Recognition of a GIY-YIG nuclease family protein by a nanobody

A leucine on a target helix, surrounded by framework and CDR3 side chains of the nanobody, marks the centre of this site. The target is a bacterial GIY-YIG nuclease family protein.

Target sequence: MTTEKRKQLKDAYRDRHPEMGVLFFRCTPTSETFLMSATDIPAKFNHLRFQLADGLCPNKRLQELWKEYGEAAFETGTVKTLKYDDPNADHTEDLELLLELCLLDDPSSQRLWK

Starting nanobody: QVQLVESGGGLVQAGDSLRLSCAASGLTVSTYNNGWFRQAPGREREFVASIKWNGVRRYGTDSVKGRFAISRDNAKNTMYLQMNSLKPEDTAVYYCAAYRYDEDGSLEIYWGQGTQVTVSS

Backbone model:
Amino acid sequence: MTTEKRKQLKDAYRDRHPEMGVLFFRCTPTSETFLMSATDIPAKFNHLRFQLADGLCPNKRLQELWKEYGEAAFETGTVKTLKYDDPNADHTEDLELLLELCLLDDPSSQRLWK
Amino acid sequence: QVQLVESGGGLVQAGDSLRLSCAASGLTVSTYNNGWFRQAPGREREFVASIKWNGVRRYGTDSVKGRFAISRDNAKNTMYLQMNSLKPEDTAVYYCAAYRYDEDGSLEIYWGQGTQVTVSS
């Protein structure tokens, strides 16, 4: 792969517009729901699933539930998305607002990440 | 071009009251949900109060509920936060926001620049 080709691939990846917003993990047997914001929801799901499979998820309760009930007992998905133009801009405040709104709309939910 | 401009912050004593204002241009406040958020040093921005487009109000914590009151004046295109019985823990930069969900369910948000509120004991 040439240096110019590698640069082109990096630029294309940087300019992607992945789904941005709030994701959830819900343990169906207990109805416990964990929410977090993400700038790239598919990538964050992949990362979290790897952590859970390795026993390295920072959320102790979610890790316990994953070990006890297994992946098949969880529902996962997107709660709400954030509209954005520039994927490389700082979306921290907007994502925090969206997460707060999602938590307010579901009082039984909790933050996945502090 | 949308702008939200907060005013009314300042330095006050514990027990005092302040009214924050958020004047909007480039949008009509009555067609948005409007909210106030605050950020103390070293802490994340937290929800204080909101008033939905249909007039329904929400408040963040029990300590804010009963002391703070959100309102808006559609004729002036301005939103307010009345803050009573202020405490040192209310010290923060206060931000107004106008937000709504579009037809796809995606959040559209506009933020003000913030106004400092400092409550001394």

The structures are models, and every effect on binding is a computed judgment of the modelled interface, with nothing measured. Residues are numbered sequentially along each chain, not by an antibody scheme.

The central leucine, target L97, meets binder F37, L107, I109 and W111. Its helix also presents L98, L101 and L104 among the acidic E93, D94, E96 and D105. Alongside runs the target strand K80 to L82, leading into loop residue K83. Each step mutates the incumbent, the best design so far.

1. L107Q changes a CDR3 leucine that rests against target L82, L97 and L98 while its backbone hydrogen-bonds to those of T81 and K83. Applied to the starting binder, it yields a looser predicted binder. The variant cannot be placed with confidence, probably because a polar amide is costly to bury among leucines.

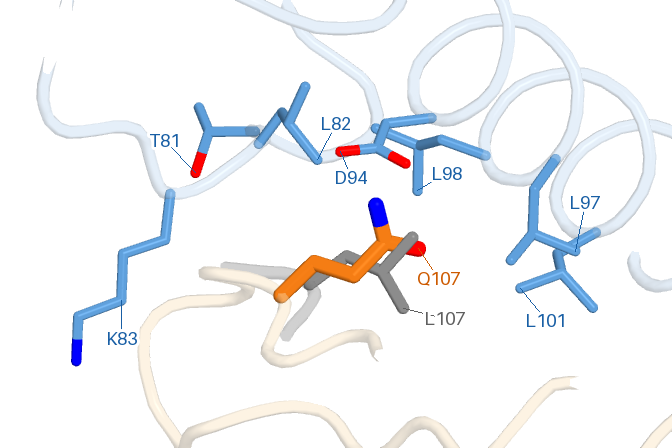
L107Q is overlaid on the earlier pose near target L82, L97 and L98, with the old side chain gray, the new one orange and target residues blue. Each close-up shows one of several predicted models, with close polar atoms joined by dashes; the text goes by what most predictions agree on, which may be fewer bonds.

2. Y99I replaces the CDR3 tyrosine that lies against target L101. With this mutation, predicted binding gets worse. No reliable arrangement of the complex emerges. Isoleucine is hydrophobic, but its short, branched shape may not cover the helix as a flat ring does.

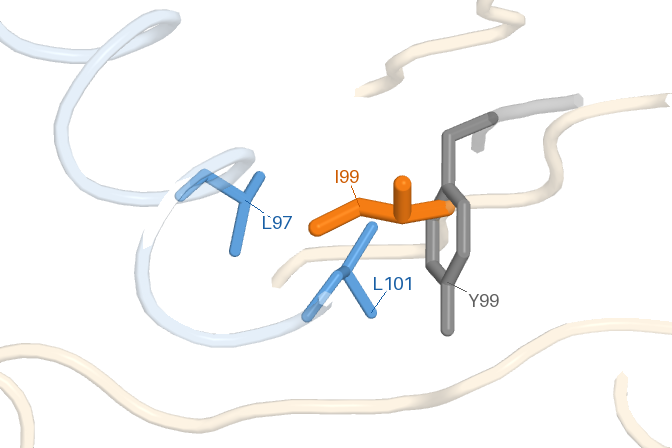
Y99I is shown with target L97 and L101.

3. G105Y puts a ring on a CDR3 glycine that only grazes target K80 and T81. Incorporating it is expected to reduce affinity. The binding mode becomes uncertain. A bulky, uncharged side chain may constrain the loop while offering little in return.

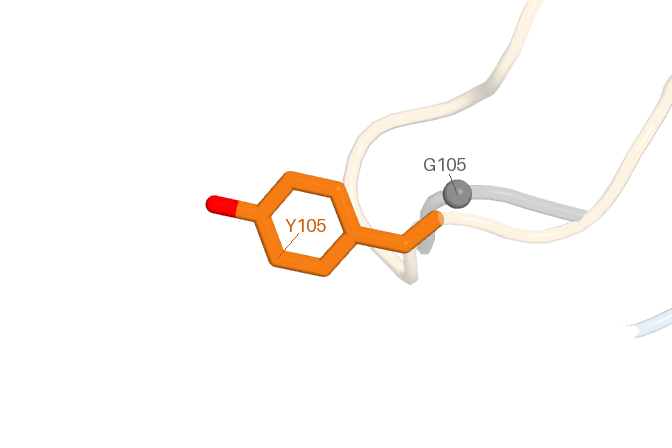
G105Y is shown with no target residue near enough to draw.

4. Y101I+S106I alters two CDR3 residues: Y101 leans on target K80 and L98, while S106 hydrogen-bonds to target T81 and touches K83. The pair yields a binder predicted to hold more loosely. Its contacts cannot be assigned reliably, and the loss of the ring, the serine hydroxyl or both could be responsible.

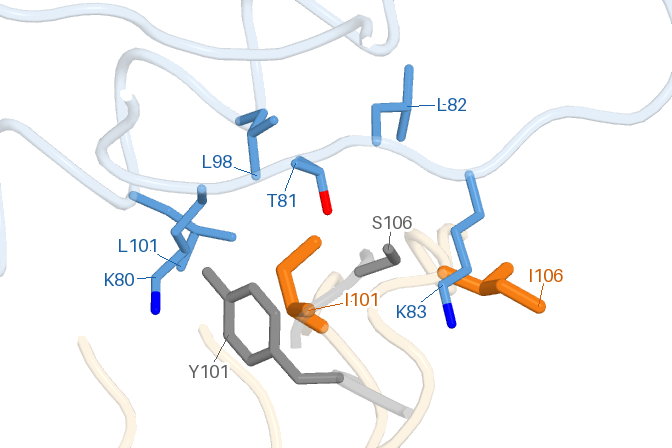
Y101I+S106I is shown with target K80, T81, K83 and L98.

5. Y99R exchanges the ring on target L101 for a long, charged side chain. When it comes to this mutation, modelled binding gets worse, and the starting design remains the incumbent. The complex has no dependable geometry. A leucine surface offers arginine no countercharge, which plausibly explains the result.

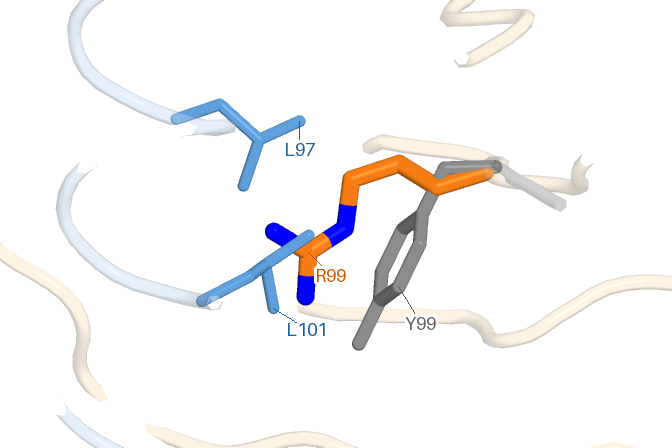
Y99R is laid onto the earlier pose beside target L97 and L101.

6. D104Q+L107M changes a CDR3 aspartate with no lasting target contact, together with the leucine seated among target L82, L97 and L98. Incorporating both is predicted to boost affinity, and the variant becomes the incumbent. M107 keeps the same partners and backbone hydrogen bonds, and Q104 still has no steady partner. The contacts do not explain the gain, though a more adaptable side chain or less negative charge facing an acidic target could contribute.

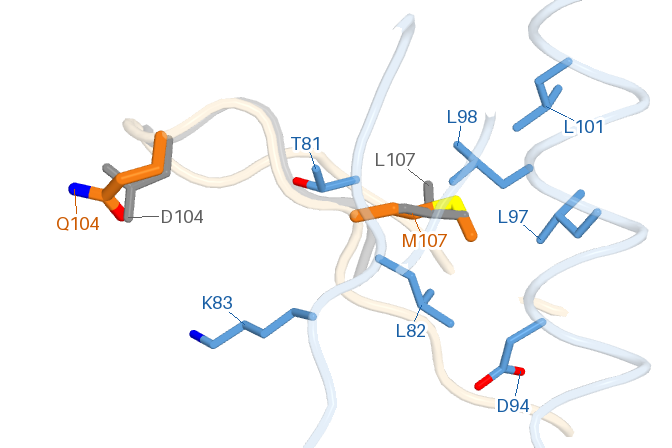
D104Q+L107M is shown with target T81, L82, K83, L97 and L98.

7. G105D adds a carboxylate where glycine brushes target K80 and T81. Applied to this binder, it yields a design predicted to be about equivalent to the incumbent, and is not kept. The aspartate forms a salt bridge with K80 and a backbone hydrogen bond with T81, while binder D102 and S106 gain polar contacts with target K83. The cost of stripping water from these groups may offset their interactions.

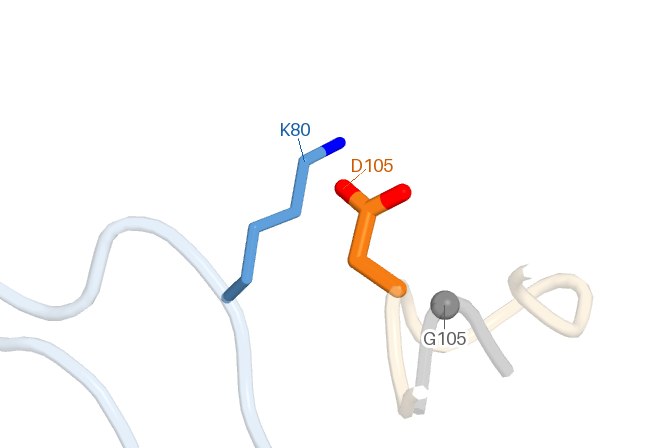
G105D is shown beside target K80.

8. S106T+M107L adds a methyl group to the serine that bonds to target T81 and touches K83, and restores leucine where methionine meets target L82, L97 and L98. With this pair, predicted binding gets worse. T106 keeps the hydrogen bond and now touches L82 and K83, while L107 lacks the L97 contact. This hints that methionine fits better, but the threonine could equally be the cause.

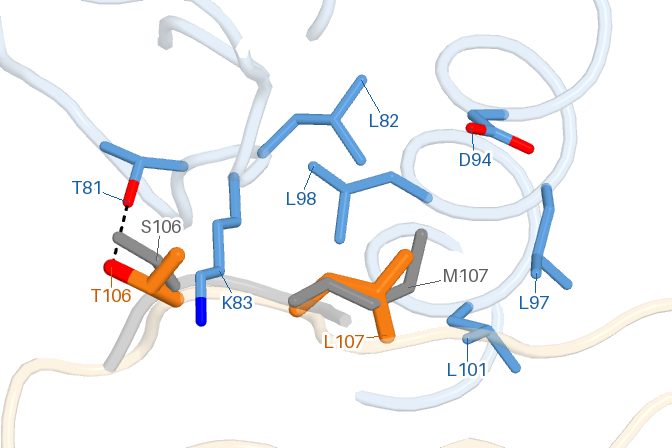
S106T+M107L is shown with target T81, L82, K83, L97 and L98.

9. D102P+M107N replaces a CDR3 aspartate in slight contact with target K83, and the methionine among target L82, L97 and L98. Incorporating them is expected to reduce affinity sharply. No trustworthy complex results. Asparagine probably suffers among the leucines as glutamine does in step 1, and proline may also distort the loop.

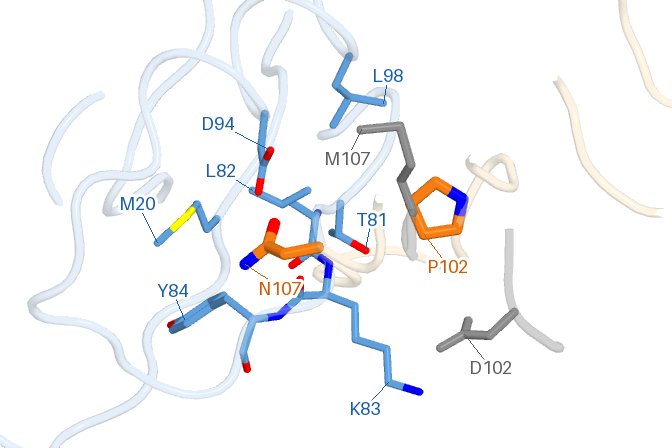
D102P+M107N is overlaid on the earlier pose near target T81, L82, K83 and L98.

10. Y99F removes the hydroxyl from the ring on target L101. It yields a binder computed to be on a par with the incumbent, so tyrosine stays. F99 touches target L97 and L101, while binder M107 trades target L82 for L101. Read alongside the isoleucine and arginine variants, this suggests that the ring matters more than its hydroxyl.

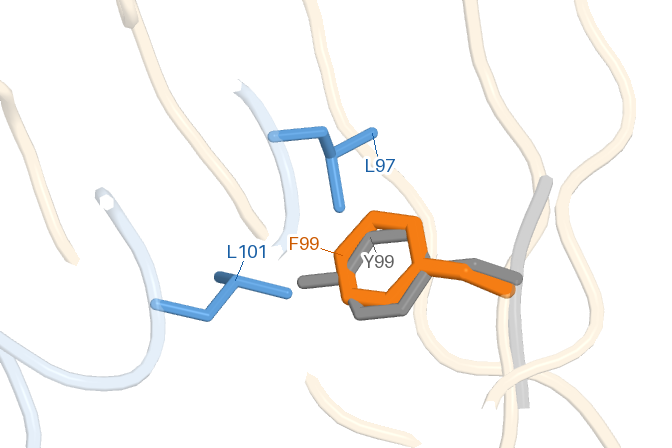
Y99F is shown with target L97 and L101.

11. G105R places a positive charge at the glycine that skims target K80 and T81. Here, modelled binding gets worse. R105 makes a backbone hydrogen bond to T81 and binder M107 reaches target L101, but packing is lost between binder Y101, S106 and M107 and target L98, T81 and L82, respectively. Bulk and a like charge near K80 may shift the loop.

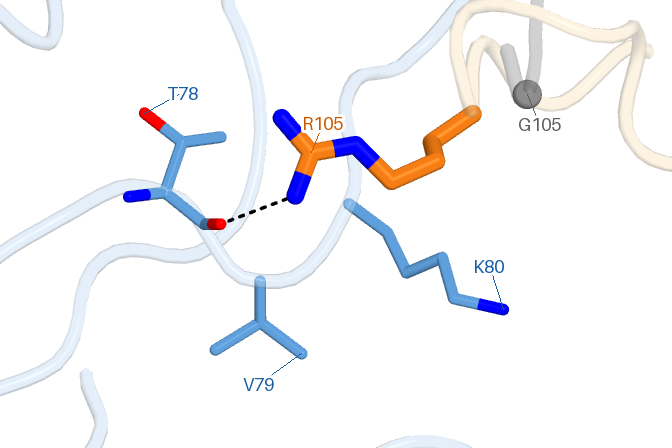
G105R is shown near target T78, V79 and K80.

12. Y99L+S106F replaces both the ring on target L101 and the serine that bonds to target T81 and lies against K83. Incorporating the pair is predicted to reduce affinity greatly. The nanobody's position is left unresolved. Leucine may stand in poorly for a ring, and phenylalanine may crowd the strand, but their effects cannot be separated.

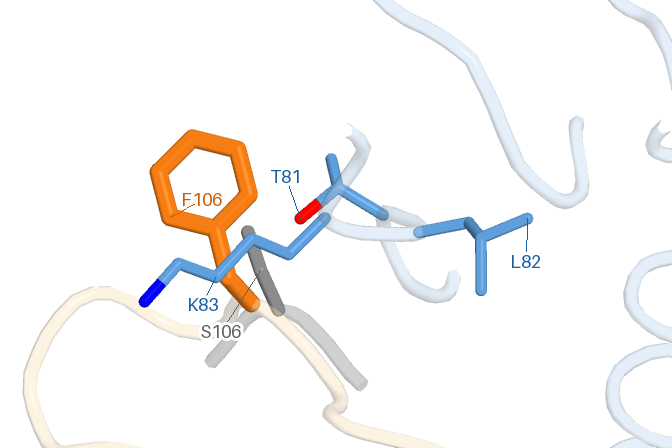
S106F is shown with target T81, L82 and K83.

13. R58K+Y99R changes the CDR2 arginine that forms a salt bridge with target D105, along with the tyrosine on target L101. Together they yield a far looser predicted binder. No clear binding mode remains. Y99R is already unfavorable alone in step 5, so this says little about whether lysine can serve at binder position 58.

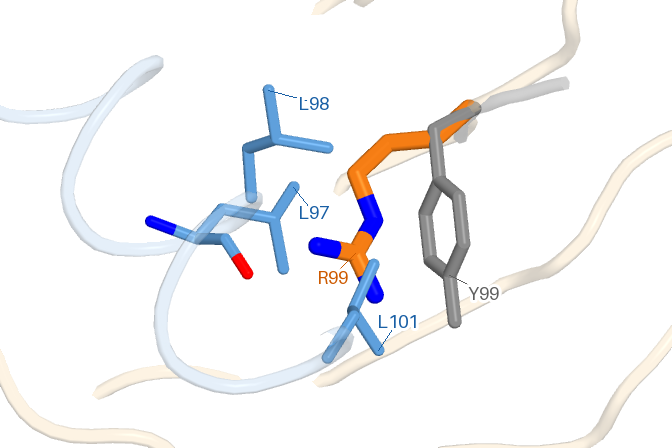
Y99R is laid onto the earlier pose near target L97, L98 and L101.

14. K52F+Y99F replaces a CDR2 lysine that has no consistent target partner, and trims the tyrosine on target L101. For this combination, predicted binding gets worse. The model is too uncertain to supply contacts. Since Y99F alone is neutral in this incumbent, suspicion falls on K52F or on the pairing.

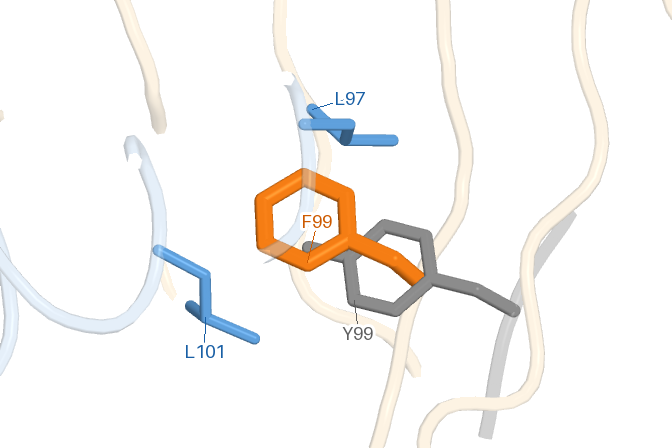
Y99F is shown beside target L97 and L101.

15. Y99R, now alone in the D104Q+L107M background, again replaces the ring on target L101. Incorporating it is expected to reduce affinity by a large margin. The complex is poorly defined, supporting the inference that charge suits this hydrophobic patch badly. This mutation could account for step 13 by itself.

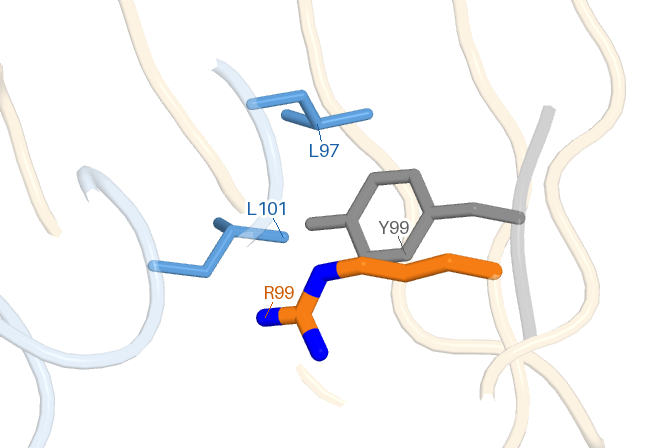
Y99R is shown with target L97 and L101.

16. Y101F+I109V trims two CDR3 side chains, the tyrosine against target K80 and L98 and the isoleucine against target D94 and L97. Applied together, they yield a tighter predicted binder, which becomes the incumbent. F101 and V109 keep those partners, while binder S106 no longer packs against target T81 and K83. Slightly smaller groups may let the loop settle better, but the contacts give no clear reason, and neither mutation can be credited alone.

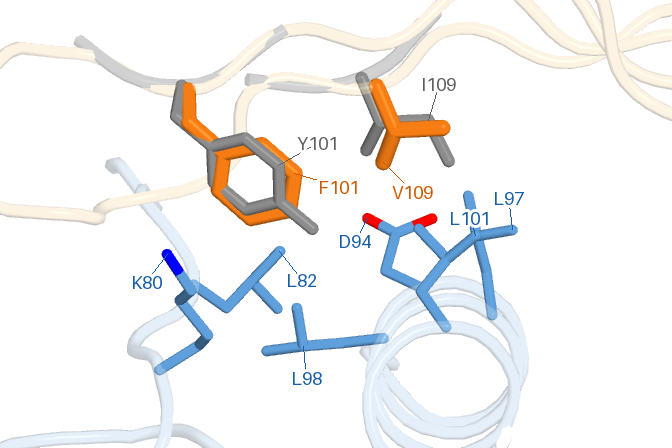
Y101F+I109V is shown with target K80, D94, L97 and L98.

17. G105D replaces a glycine whose backbone, in this incumbent, already hydrogen-bonds to that of target T81. With this mutation, predicted binding gets better, and it is carried forward. The aspartate keeps that bond, lies against target K80 and forms a salt bridge with it. The same bridge brings no net gain in step 7, so its value may depend on the loop already being seated along the strand.

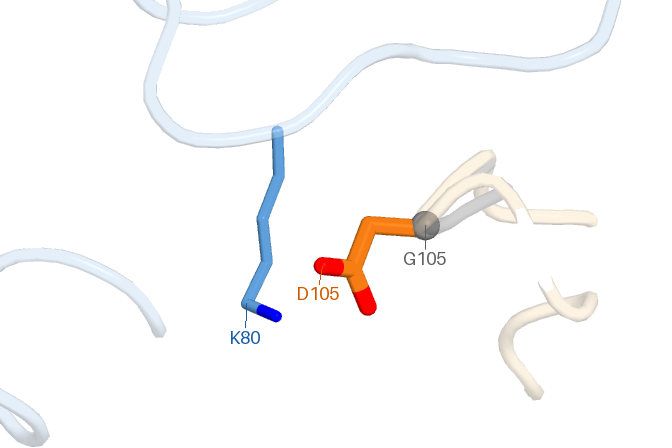
G105D is shown next to target K80.

18. R58Y replaces the CDR2 arginine that touches target L104 and pairs with target D105. Incorporating it is predicted to reduce affinity. Y58 still meets L104, and binder F101 gains contact with target L101, but the salt bridge is gone. Packing apparently does not compensate for the lost charge pair.

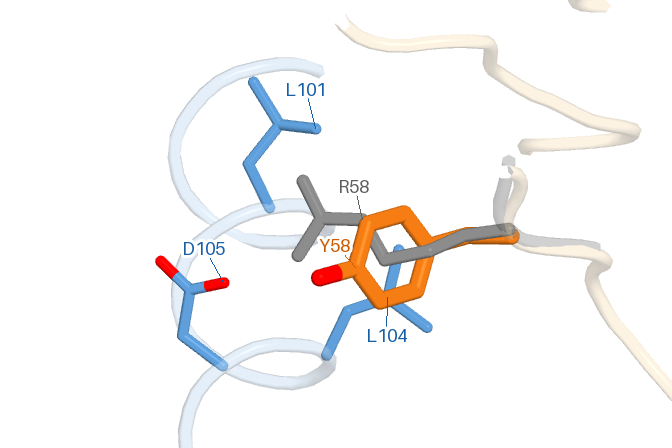
R58Y is shown with target L101, L104 and D105.

19. R58Y+Y99F changes the arginine engaging target L104 and D105, and the tyrosine now resting on target L97 and L101. The pair yields a binder predicted to be far looser than the incumbent. Y58 has no salt bridge and scarcely reaches L104, although F99 keeps its partners and binder F101 and S106 gain packing with target L101 and T81, respectively. The drop exceeds that for R58Y alone, so the hydroxyl of Y99 may matter once the CDR2 contact weakens.

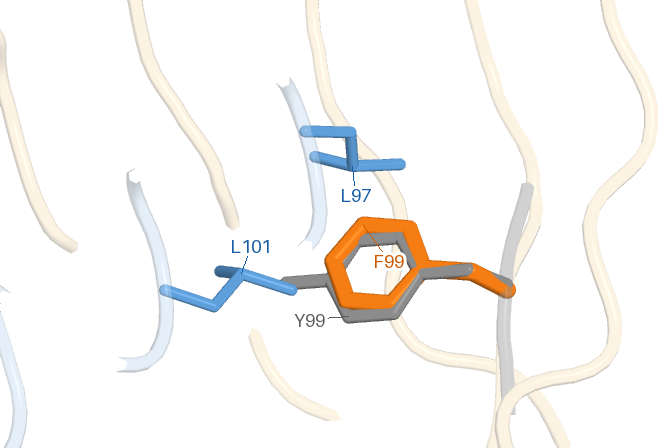
Y99F is shown near target L97 and L101.

The best design overall is the incumbent from step 17, which carries Y101F+D104Q+G105D+L107M+I109V. It is predicted to bind far better than the start, although confidence in its modelled interface is only moderate.

Final nanobody: QVQLVESGGGLVQAGDSLRLSCAASGLTVSTYNNGWFRQAPGREREFVASIKWNGVRRYGTDSVKGRFAISRDNAKNTMYLQMNSLKPEDTAVYYCAAYRFDEQDSMEVYWGQGTQVTVSS

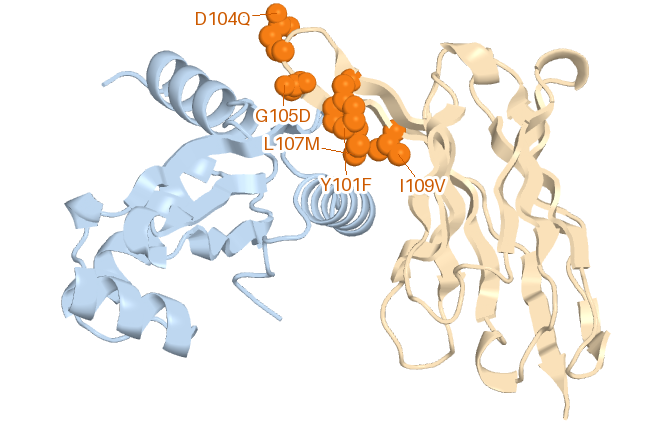
The final complex is shown with the target pale blue, the binder pale orange and the side chains that differ from the start as orange spheres.

Against this target, the predictions favor a hydrophobic cover for the leucines of the helix. Binder position 107 suits a nonpolar side chain, methionine in the best design, with its backbone paired to target T81 and K83. Position 99 calls for an aromatic ring, with tyrosine the safer choice, and F101 and V109 are favored as a pair. Framework residues F37, F47 and W111 complete the cover, though no mutation tests them.

Around that core, the predictions favor complementary polar groups: binder R58 opposite target D105, binder D102 opposite target K83, a small hydroxyl at 106 beside target T81 and, given a suitably placed loop, aspartate at binder 105 opposite target K80. They argue against amides at 107, aliphatic or positive residues at 99, bulky or positive residues at 105, and loss of the charge at 58. Larger side chains at 106 also look unfavorable, although each appears only alongside another mutation.